Student: My starting design is a nanobody against a haemophore haem-binding domain-containing protein from Mycobacteriaceae.

The target is MGSAFAGALAAAMLCGSAGTAAAAPAGCTAADLARVSASVATDTETYLTAHSDVNEFFTSLKTMPAEQVQSSVESYMDSHPQVHDDLKKIRQPRNDLQKRCNWSSDELPD

The nanobody is EVQLVESGGGLVQAGGSLRLSCVASGITISNDTMAWYRQPPGNERDWVATIYKSVTNYADSVKGRFTVSRDNAKNTLYLQMNSLEPEDTATYYCWDSDNDIWGQGTLVTVSS

The two are predicted to dock like this:
Amino acid sequence: MGSAFAGALAAAMLCGSAGTAAAAPAGCTAADLARVSASVATDTETYLTAHSDVNEFFTSLKTMPAEQVQSSVESYMDSHPQVHDDLKKIRQPRNDLQKRCNWSSDELPD
Amino acid sequence: EVQLVESGGGLVQAGGSLRLSCVASGITISNDTMAWYRQPPGNERDWVATIYKSVTNYADSVKGRFTVSRDNAKNTLYLQMNSLEPEDTATYYCWDSDNDIWGQGTLVTVSS
């Protein structure tokens, strides 16, 4: 529903730099962070749907207090290194944007 | 009409065992994420164990001593508690996180 108009508009703005040697990567706005975060969430959903054991593990976390969730995830990833690597790859585009654009958080502030 | 009812609590000496039951009525819990919590006297509720399908998770303080399980035919959640310690004294609650329903609790007292 919203993907065609948002993506096209961003590309149109960047076309203004087509005739220059401008080196700075575009796409460091809050909207770009939101767009990349949405893409990562979609890819995460696809991954969890395809890997039911992983999906069941993460679903079980919703009953735990926050301090327990972190240690449980660390333990799970230590015993499932392929899952850890797969999820790291899925998250990489957001991590790359955060580094490139000097974002201190992967979420917009409330 | 929808309820979770815990039973199996009581007084037990340190080193002993108890099995708690949580019977659900008015809902089917077989596909729900279910948890046991406990509330020591004068303290907050603490997470104990979780079961969702084949996945179980335990608080560090109970790992190796407690086992959560489910009997879908009886619509019942269990908590097997072994090697009980006085620090395990609490009211134990079952929780259906999908429906956000708590039982009324069953008291476990572990004496030294």

How does it sit?

Tutor: Numbering each chain sequentially, the binder's CDR2 lies along a target helix bearing Glu56, Phe57, Thr59 and Ser60. Binder Thr33, Ala35, Thr50 and Trp95 surround target Thr63, while CDR3 reaches target Lys62. In the framework, Tyr37 hydrogen-bonds to the backbone of target Thr63, and Trp47 rests against target Met64, Pro65 and Gln68. All structures and binding outcomes here are predictions from a modelled interface, not measurements.

Student: With that design as the reference, what about phenylalanine in place of Tyr52 and glutamate in place of Asp98?

Tutor: This mutant comes out behind in the prediction. Tyr52 lies against target Glu56 and Thr59, and Asp98 forms a salt bridge with target Lys62. The mutant has no reliable pose, so its contacts are unknown.

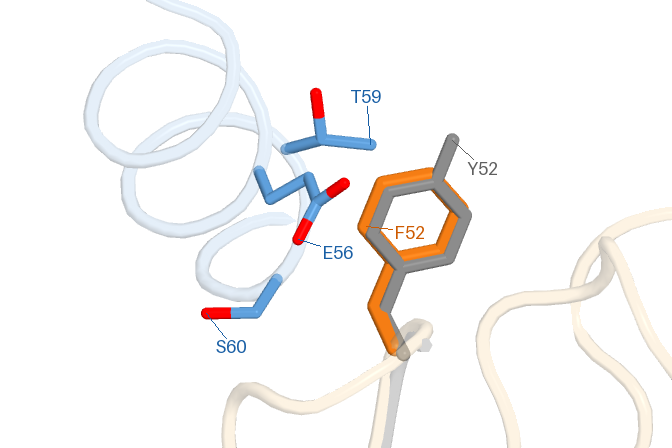
Phenylalanine in place of Tyr52 near target Glu56, Thr59 and Ser60, with the old side chain gray, the new orange and the target blue. Dashes in these pictures mark polar contacts in a single prediction; a bond that most other predictions lack is treated as absent in the text.

Student: And histidine in place of Thr33, with phenylalanine in place of Tyr52?

Tutor: The modelled interface deteriorates. Thr33 nestles against target Lys62 and Thr63, where a ring might be awkward. With two replacements and an uncertain placement, neither can be singled out.

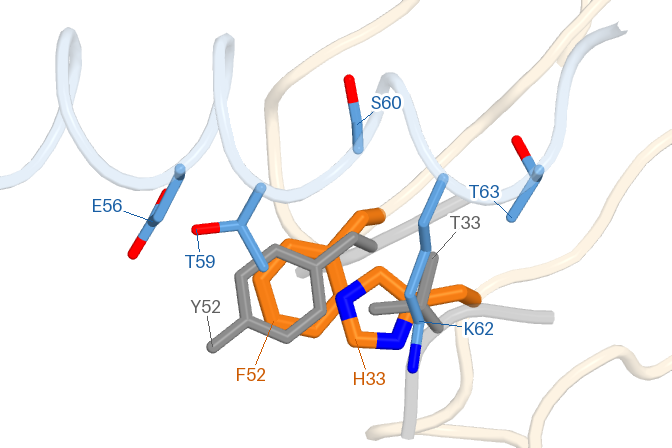
Histidine in place of Thr33 and phenylalanine in place of Tyr52, with target Glu56, Thr59, Lys62 and Thr63.

Student: What about alanine in place of Ser54 and arginine in place of Ser97?

Tutor: The pair is predicted to weaken binding. Ser54 only grazes target Glu56, while Ser97 hydrogen-bonds to target Lys62. Arginine could bring like charges together there, though no dependable pose shows it.

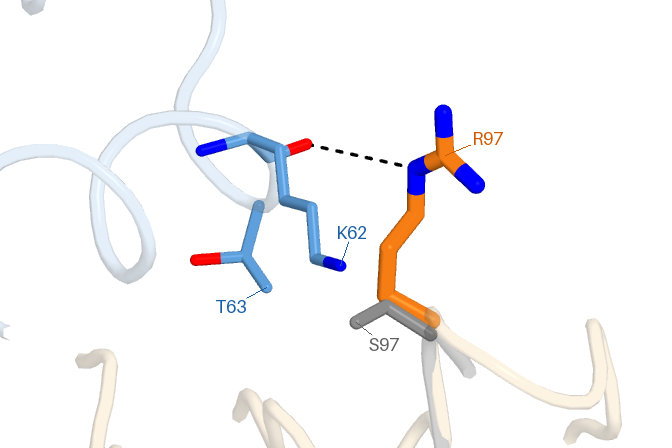
Arginine in place of Ser97, near target Lys62 and Thr63.

Student: Suppose we put asparagine in place of Ala35 and threonine in place of Val55.

Tutor: That is inferior by the score, and its position on the target is unresolved. Ala35 touches target Thr63, and Val55 touches target Glu56 and Phe57. Both replacements add polar groups, which may be costly to bury.

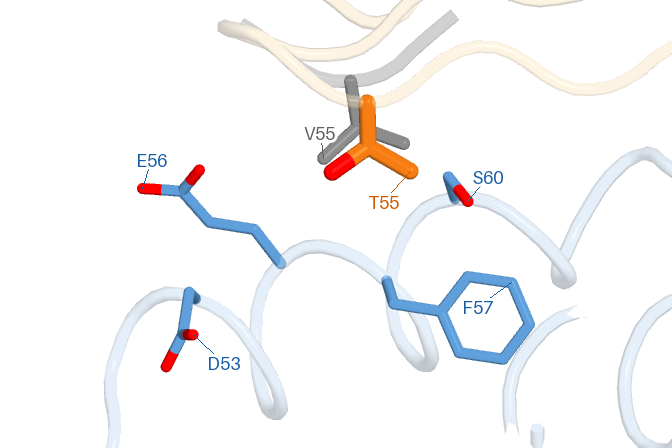
Threonine in place of Val55, beside target Asp53, Glu56, Phe57 and Ser60.

Student: How about isoleucine in place of Ala35 and tyrosine in place of Trp95?

Tutor: Together they are predicted to diminish binding. Both original side chains press on target Thr63. Enlarging one and shrinking the other may reshape its pocket, but the mutant cannot be placed with confidence.

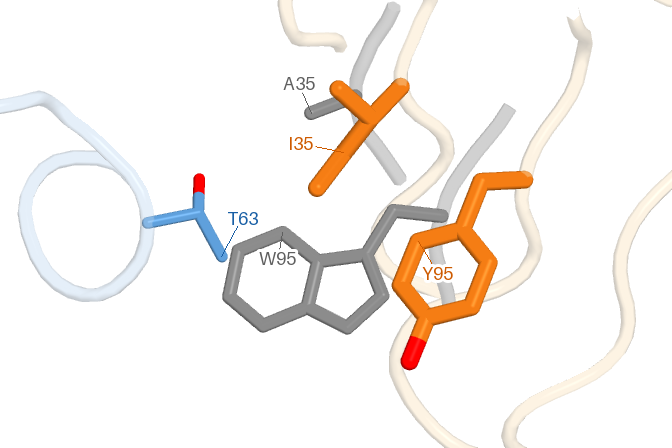
Isoleucine in place of Ala35 and tyrosine in place of Trp95, around target Thr63.

Student: What does isoleucine in place of Thr33 do alone?

Tutor: It comes out behind in the prediction, without a trustworthy pose. Isoleucine keeps threonine's branching but trades the hydroxyl for hydrocarbon, which may suit the polar surroundings of target Lys62 and Thr63 poorly.

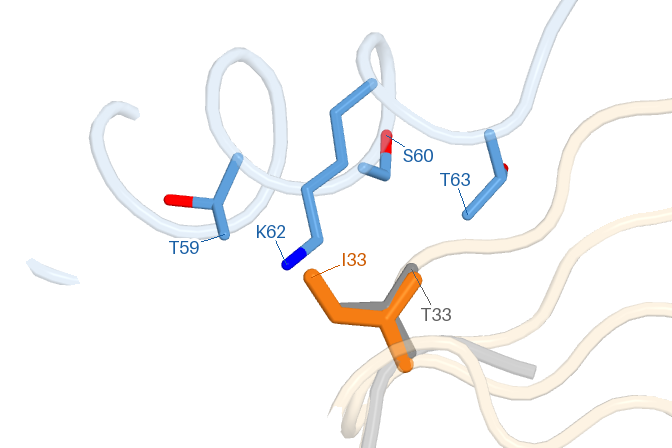
Isoleucine in place of Thr33, near target Thr59, Lys62 and Thr63.

Student: And glutamate in place of Asp98 by itself?

Tutor: Predicted binding weakens. The charge is unchanged, so the salt bridge to target Lys62 may depend on aspartate's shorter reach, although the new geometry is uncertain. This replacement could also account for the first mutant's result.

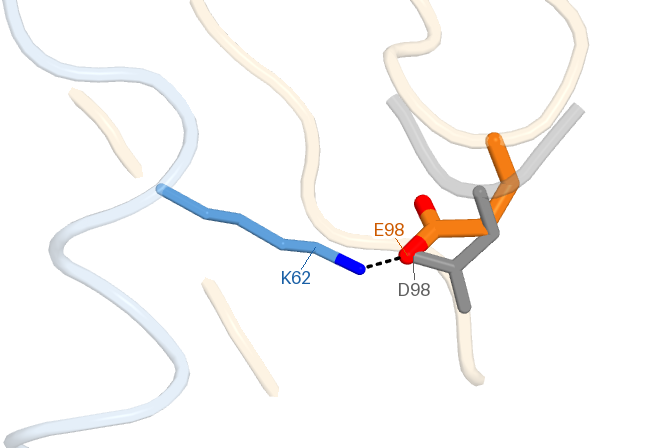
Glutamate in place of Asp98, beside target Lys62.

Student: What about histidine in place of Trp95?

Tutor: By the score, it is inferior. Tryptophan offers target Thr63 a broad face, which the smaller, more polar ring probably cannot match. No convincing pose is available to check.

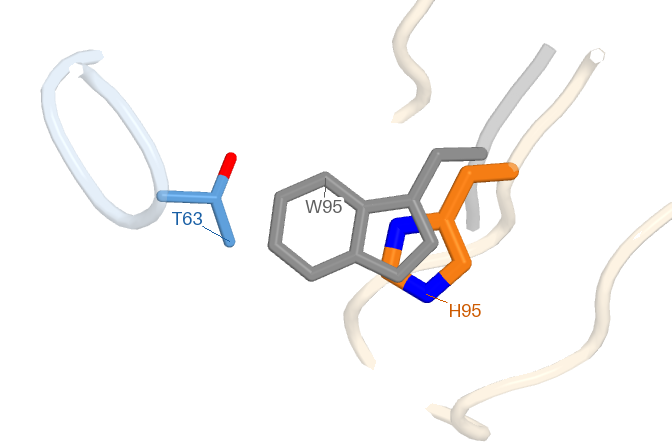
Histidine in place of Trp95, next to target Thr63.

Student: And aspartate in place of Trp95?

Tutor: The modelled interface deteriorates, again with no settled pose. Aspartate removes the ring and puts a charge near target Thr63. Like histidine and tyrosine, it offers less surface, which may be the shared problem.

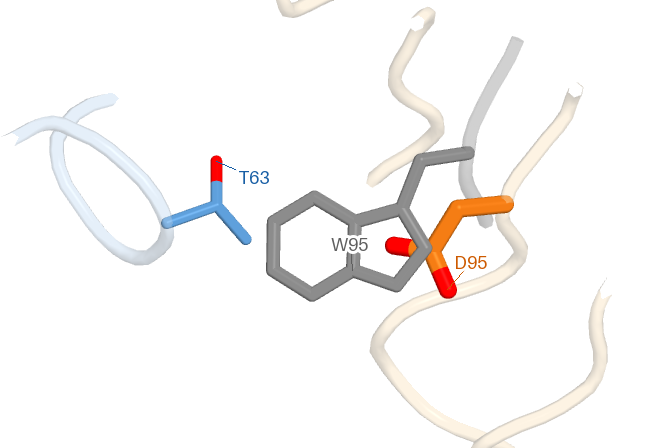
Aspartate in place of Trp95, next to target Thr63.

Student: What happens with serine in place of Thr50 and phenylalanine in place of Tyr52?

Tutor: This mutant comes out ahead in the prediction and becomes the reference. Ser50 keeps the hydrogen bond to target Thr63 but gives up threonine's packing against it and target Ser60. Phe52 now touches target Ser60 as well as Glu56 and Thr59. Removing a methyl and a hydroxyl may let the surfaces settle together. Phe52 also appears in two losing mutants, so I cannot credit it alone.

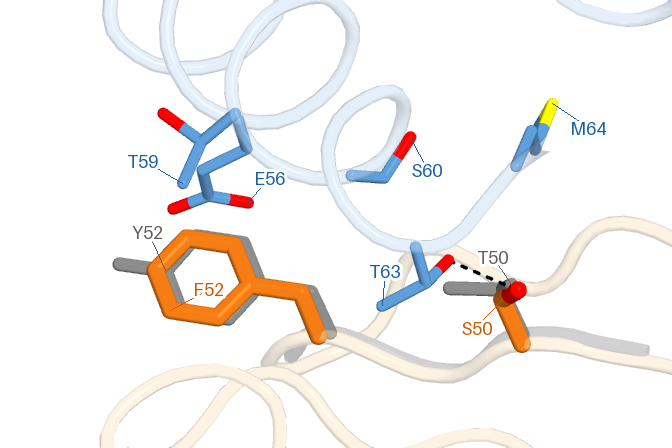
Serine in place of Thr50 and phenylalanine in place of Tyr52, with target Glu56, Thr59, Ser60 and Thr63.

Student: From there, what about tyrosine in place of Ser50 and leucine in place of Trp95?

Tutor: It falls far behind in the prediction and has no credible pose. Tyrosine may crowd the spot where serine bonds to target Thr63, while leucine removes the broad ring touching that same residue.

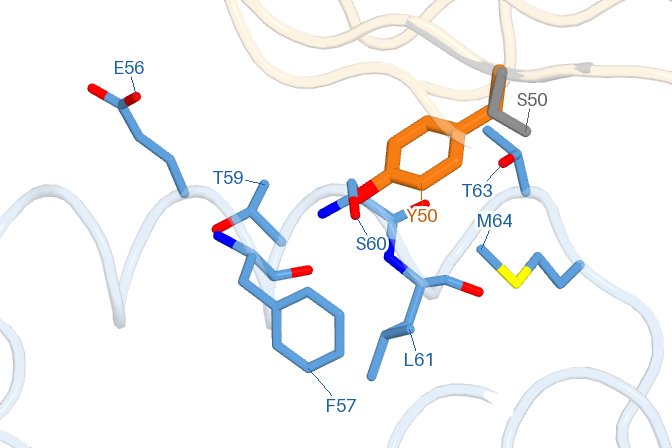
Tyrosine in place of Ser50, laid onto the reference's pose near target Ser60, Thr63 and Met64.

Student: And leucine in place of Ala35, with threonine in place of Trp95?

Tutor: They are predicted to diminish binding greatly. The arrangement is unresolved, but extra bulk at binder position 35 apparently does not make up for a smaller residue at 95 around target Thr63.

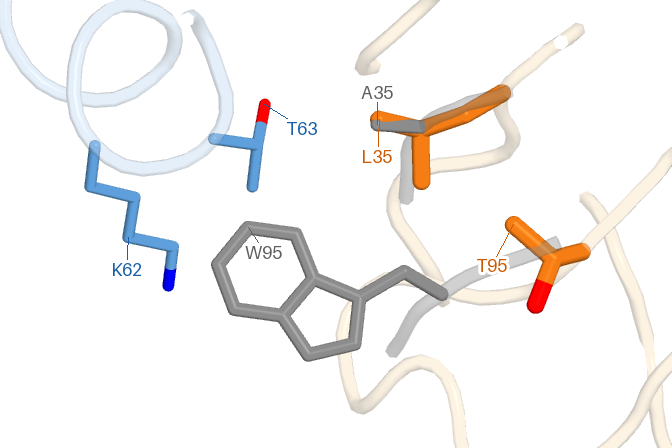
Leucine in place of Ala35 and threonine in place of Trp95, near target Lys62 and Thr63.

Student: How about aspartate in place of Ser50 and glutamine in place of Asp98?

Tutor: The modelled interface deteriorates sharply, leaving no reliable placement. Aspartate may bury a charge where serine bonds to target Thr63, and neutral glutamine cannot form the salt bridge with target Lys62.

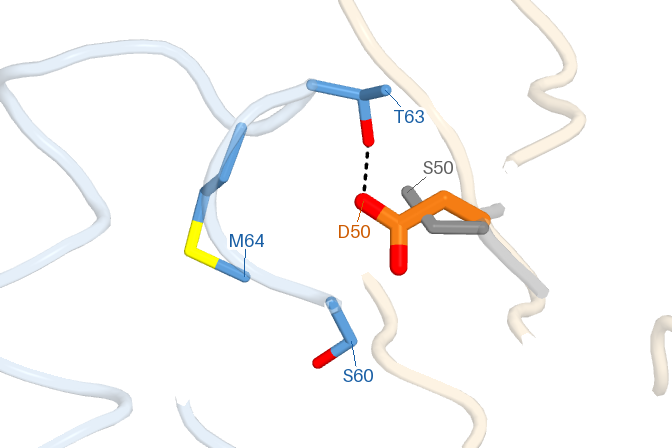
Aspartate in place of Ser50, near target Ser60, Thr63 and Met64.

Student: What about tyrosine in place of Phe52 and histidine in place of Val55?

Tutor: This is inferior by the score. Between them, Phe52 and Val55 cover target Glu56, Phe57, Thr59 and Ser60. Added polarity might disturb that packing, but without a firm pose the cause stays open.

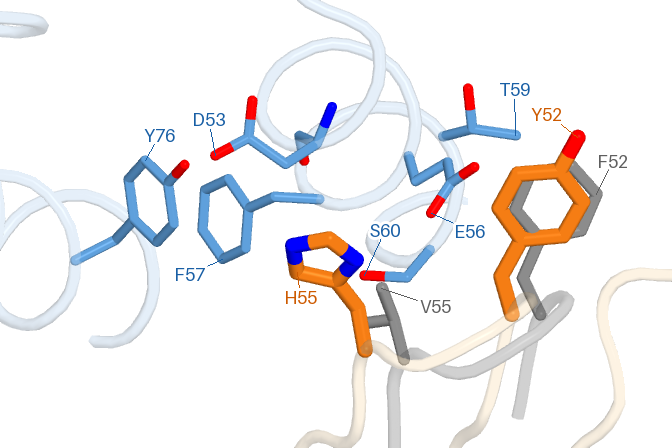
Tyrosine in place of Phe52 and histidine in place of Val55, along target Glu56, Phe57, Thr59 and Ser60.

Student: And asparagine in place of Thr33?

Tutor: It is predicted to strengthen binding and joins the reference. Asn33 leaves target Lys62, stays against target Thr63 and gains a hydrogen bond to the backbone of target Thr59. Its amide seems to have the right reach and polarity for that bond, which isoleucine could not form.

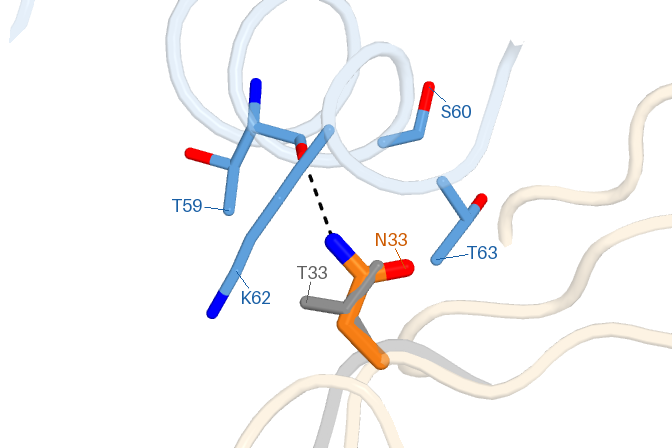
Asparagine in place of Thr33, with target Thr59, Lys62 and Thr63.

Student: What about tryptophan in place of Val55 and histidine in place of Asn57?

Tutor: The modelled interface improves greatly, and both are carried into the reference. Valine touches target Glu56 and Ser60 at this stage, whereas Trp55 also reaches target Phe57 and Tyr76. His57 preserves asparagine's hydrogen bond to target Ser60 and contact with target Met64, and adds packing on target Phe57 and Ser60. The rings probably cover this aromatic patch more fully, though their separate contributions are unknown.

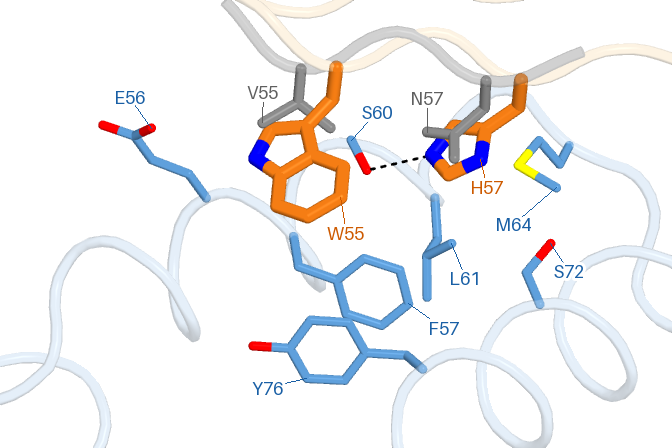
Tryptophan in place of Val55 and histidine in place of Asn57, with target Phe57, Ser60, Met64 and Tyr76.

Student: Suppose we put serine in place of Asn33 and methionine in place of His57.

Tutor: That is predicted to weaken binding greatly. Ser33 touches target Lys62 but loses the bond to the target backbone and the contact with target Thr63. Met57 still meets target Phe57 and Met64, but not Ser60. Binder Lys53 also loses a salt bridge with target Glu56. Nonpolar contact alone seems a poor substitute for these polar links.

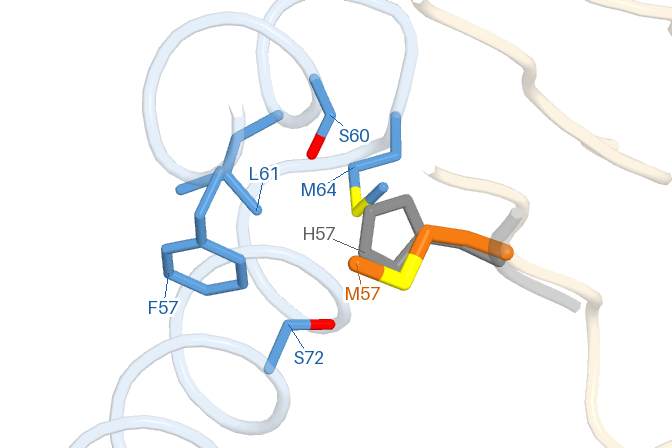
Methionine in place of His57, near target Phe57, Ser60 and Met64.

Student: What does asparagine in place of Phe52 do?

Tutor: It comes out behind in the prediction. Asn52 hydrogen-bonds to target Glu56, including its backbone, but gives up the ring's packing along the helix. Elsewhere, binder Ser54 gains contact with target Glu56, and binder Trp55 and Ser97 bond to target Asp53's backbone and Lys62, respectively. However, the binder loses Asn33's backbone bond, Ala35's packing and Lys53's salt bridge. The new hydrogen bonds apparently do not repay those losses.

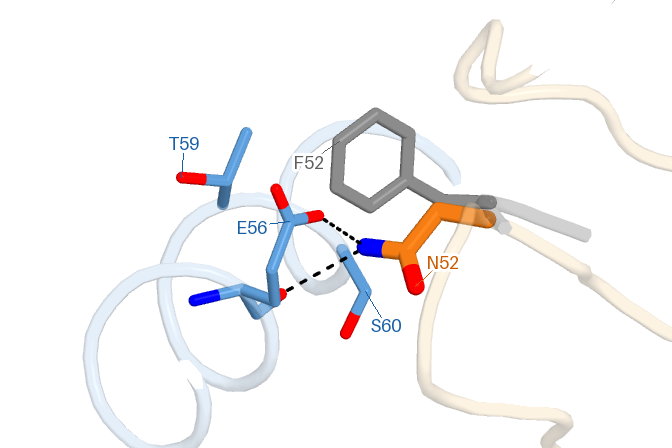
Asparagine in place of Phe52, beside target Glu56, Thr59 and Ser60.

Student: And tryptophan in place of Phe52, with glycine in place of His57?

Tutor: The mutant is far inferior by the score. Trp52 touches the same target residues as phenylalanine, while Gly57 loses target Phe57 and Ser60 and only brushes Met64. Binder Asn33 gains a bond to target Thr63, and binder Ser50 meets target Met64, but binder Lys53 and Trp55 stop packing on target Glu56 and Tyr76, respectively. Losing histidine is a plausible cause, though the larger ring may contribute.

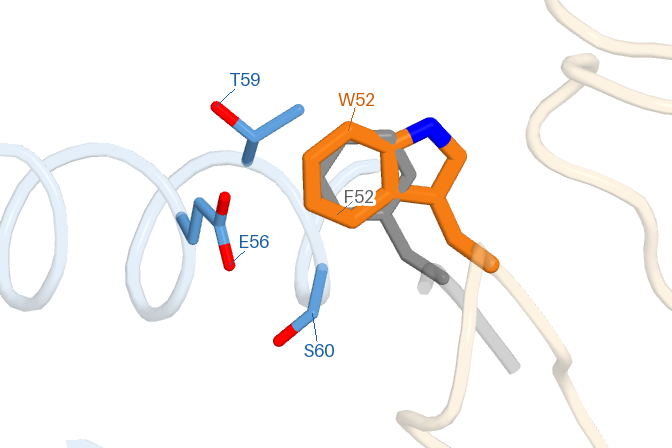
Tryptophan in place of Phe52, against target Glu56, Thr59 and Ser60.

Student: Which design is best overall?

Tutor: The one carrying Asn33, Ser50, Phe52, Trp55 and His57. It comes out far ahead of the start in the prediction, with a moderately confident interface.

Its sequence is EVQLVESGGGLVQAGGSLRLSCVASGITISNDNMAWYRQPPGNERDWVASIFKSWTHYADSVKGRFTVSRDNAKNTLYLQMNSLEPEDTATYYCWDSDNDIWGQGTLVTVSS

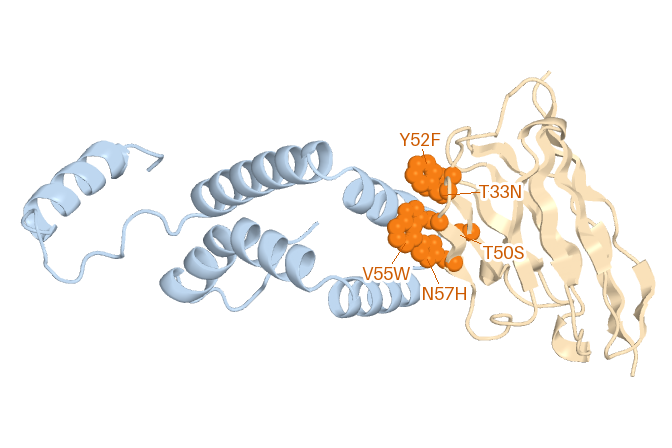
The whole final complex, with the target pale blue, the binder pale orange and side chains that differ from the start as orange spheres.

Student: So what does this target want from a binder?

Tutor: The predictions favor aromatic cover along the helix: binder Phe52 over target Glu56, Thr59 and Ser60, Trp55 reaching target Phe57 and Tyr76, and His57 both packing and bonding to target Ser60. Around target Thr63, they favor small Ala35, a compact hydroxyl at Ser50 and the broad ring of Trp95, with framework Tyr37 and Trp47 holding the target loop. Binder Asn33 supplies an amide for target Thr59's backbone, while binder Lys53 and Asp98 pair with target Glu56 and Lys62.

They argue against shrinking binder Trp95, lengthening Asp98, putting isoleucine at 33 or trading Phe52's ring for asparagine. With less certainty, since these come only in pairs, avoid enlarging Ala35, placing bulk or charge at 50, or giving up His57's combination of ring and hydrogen bond.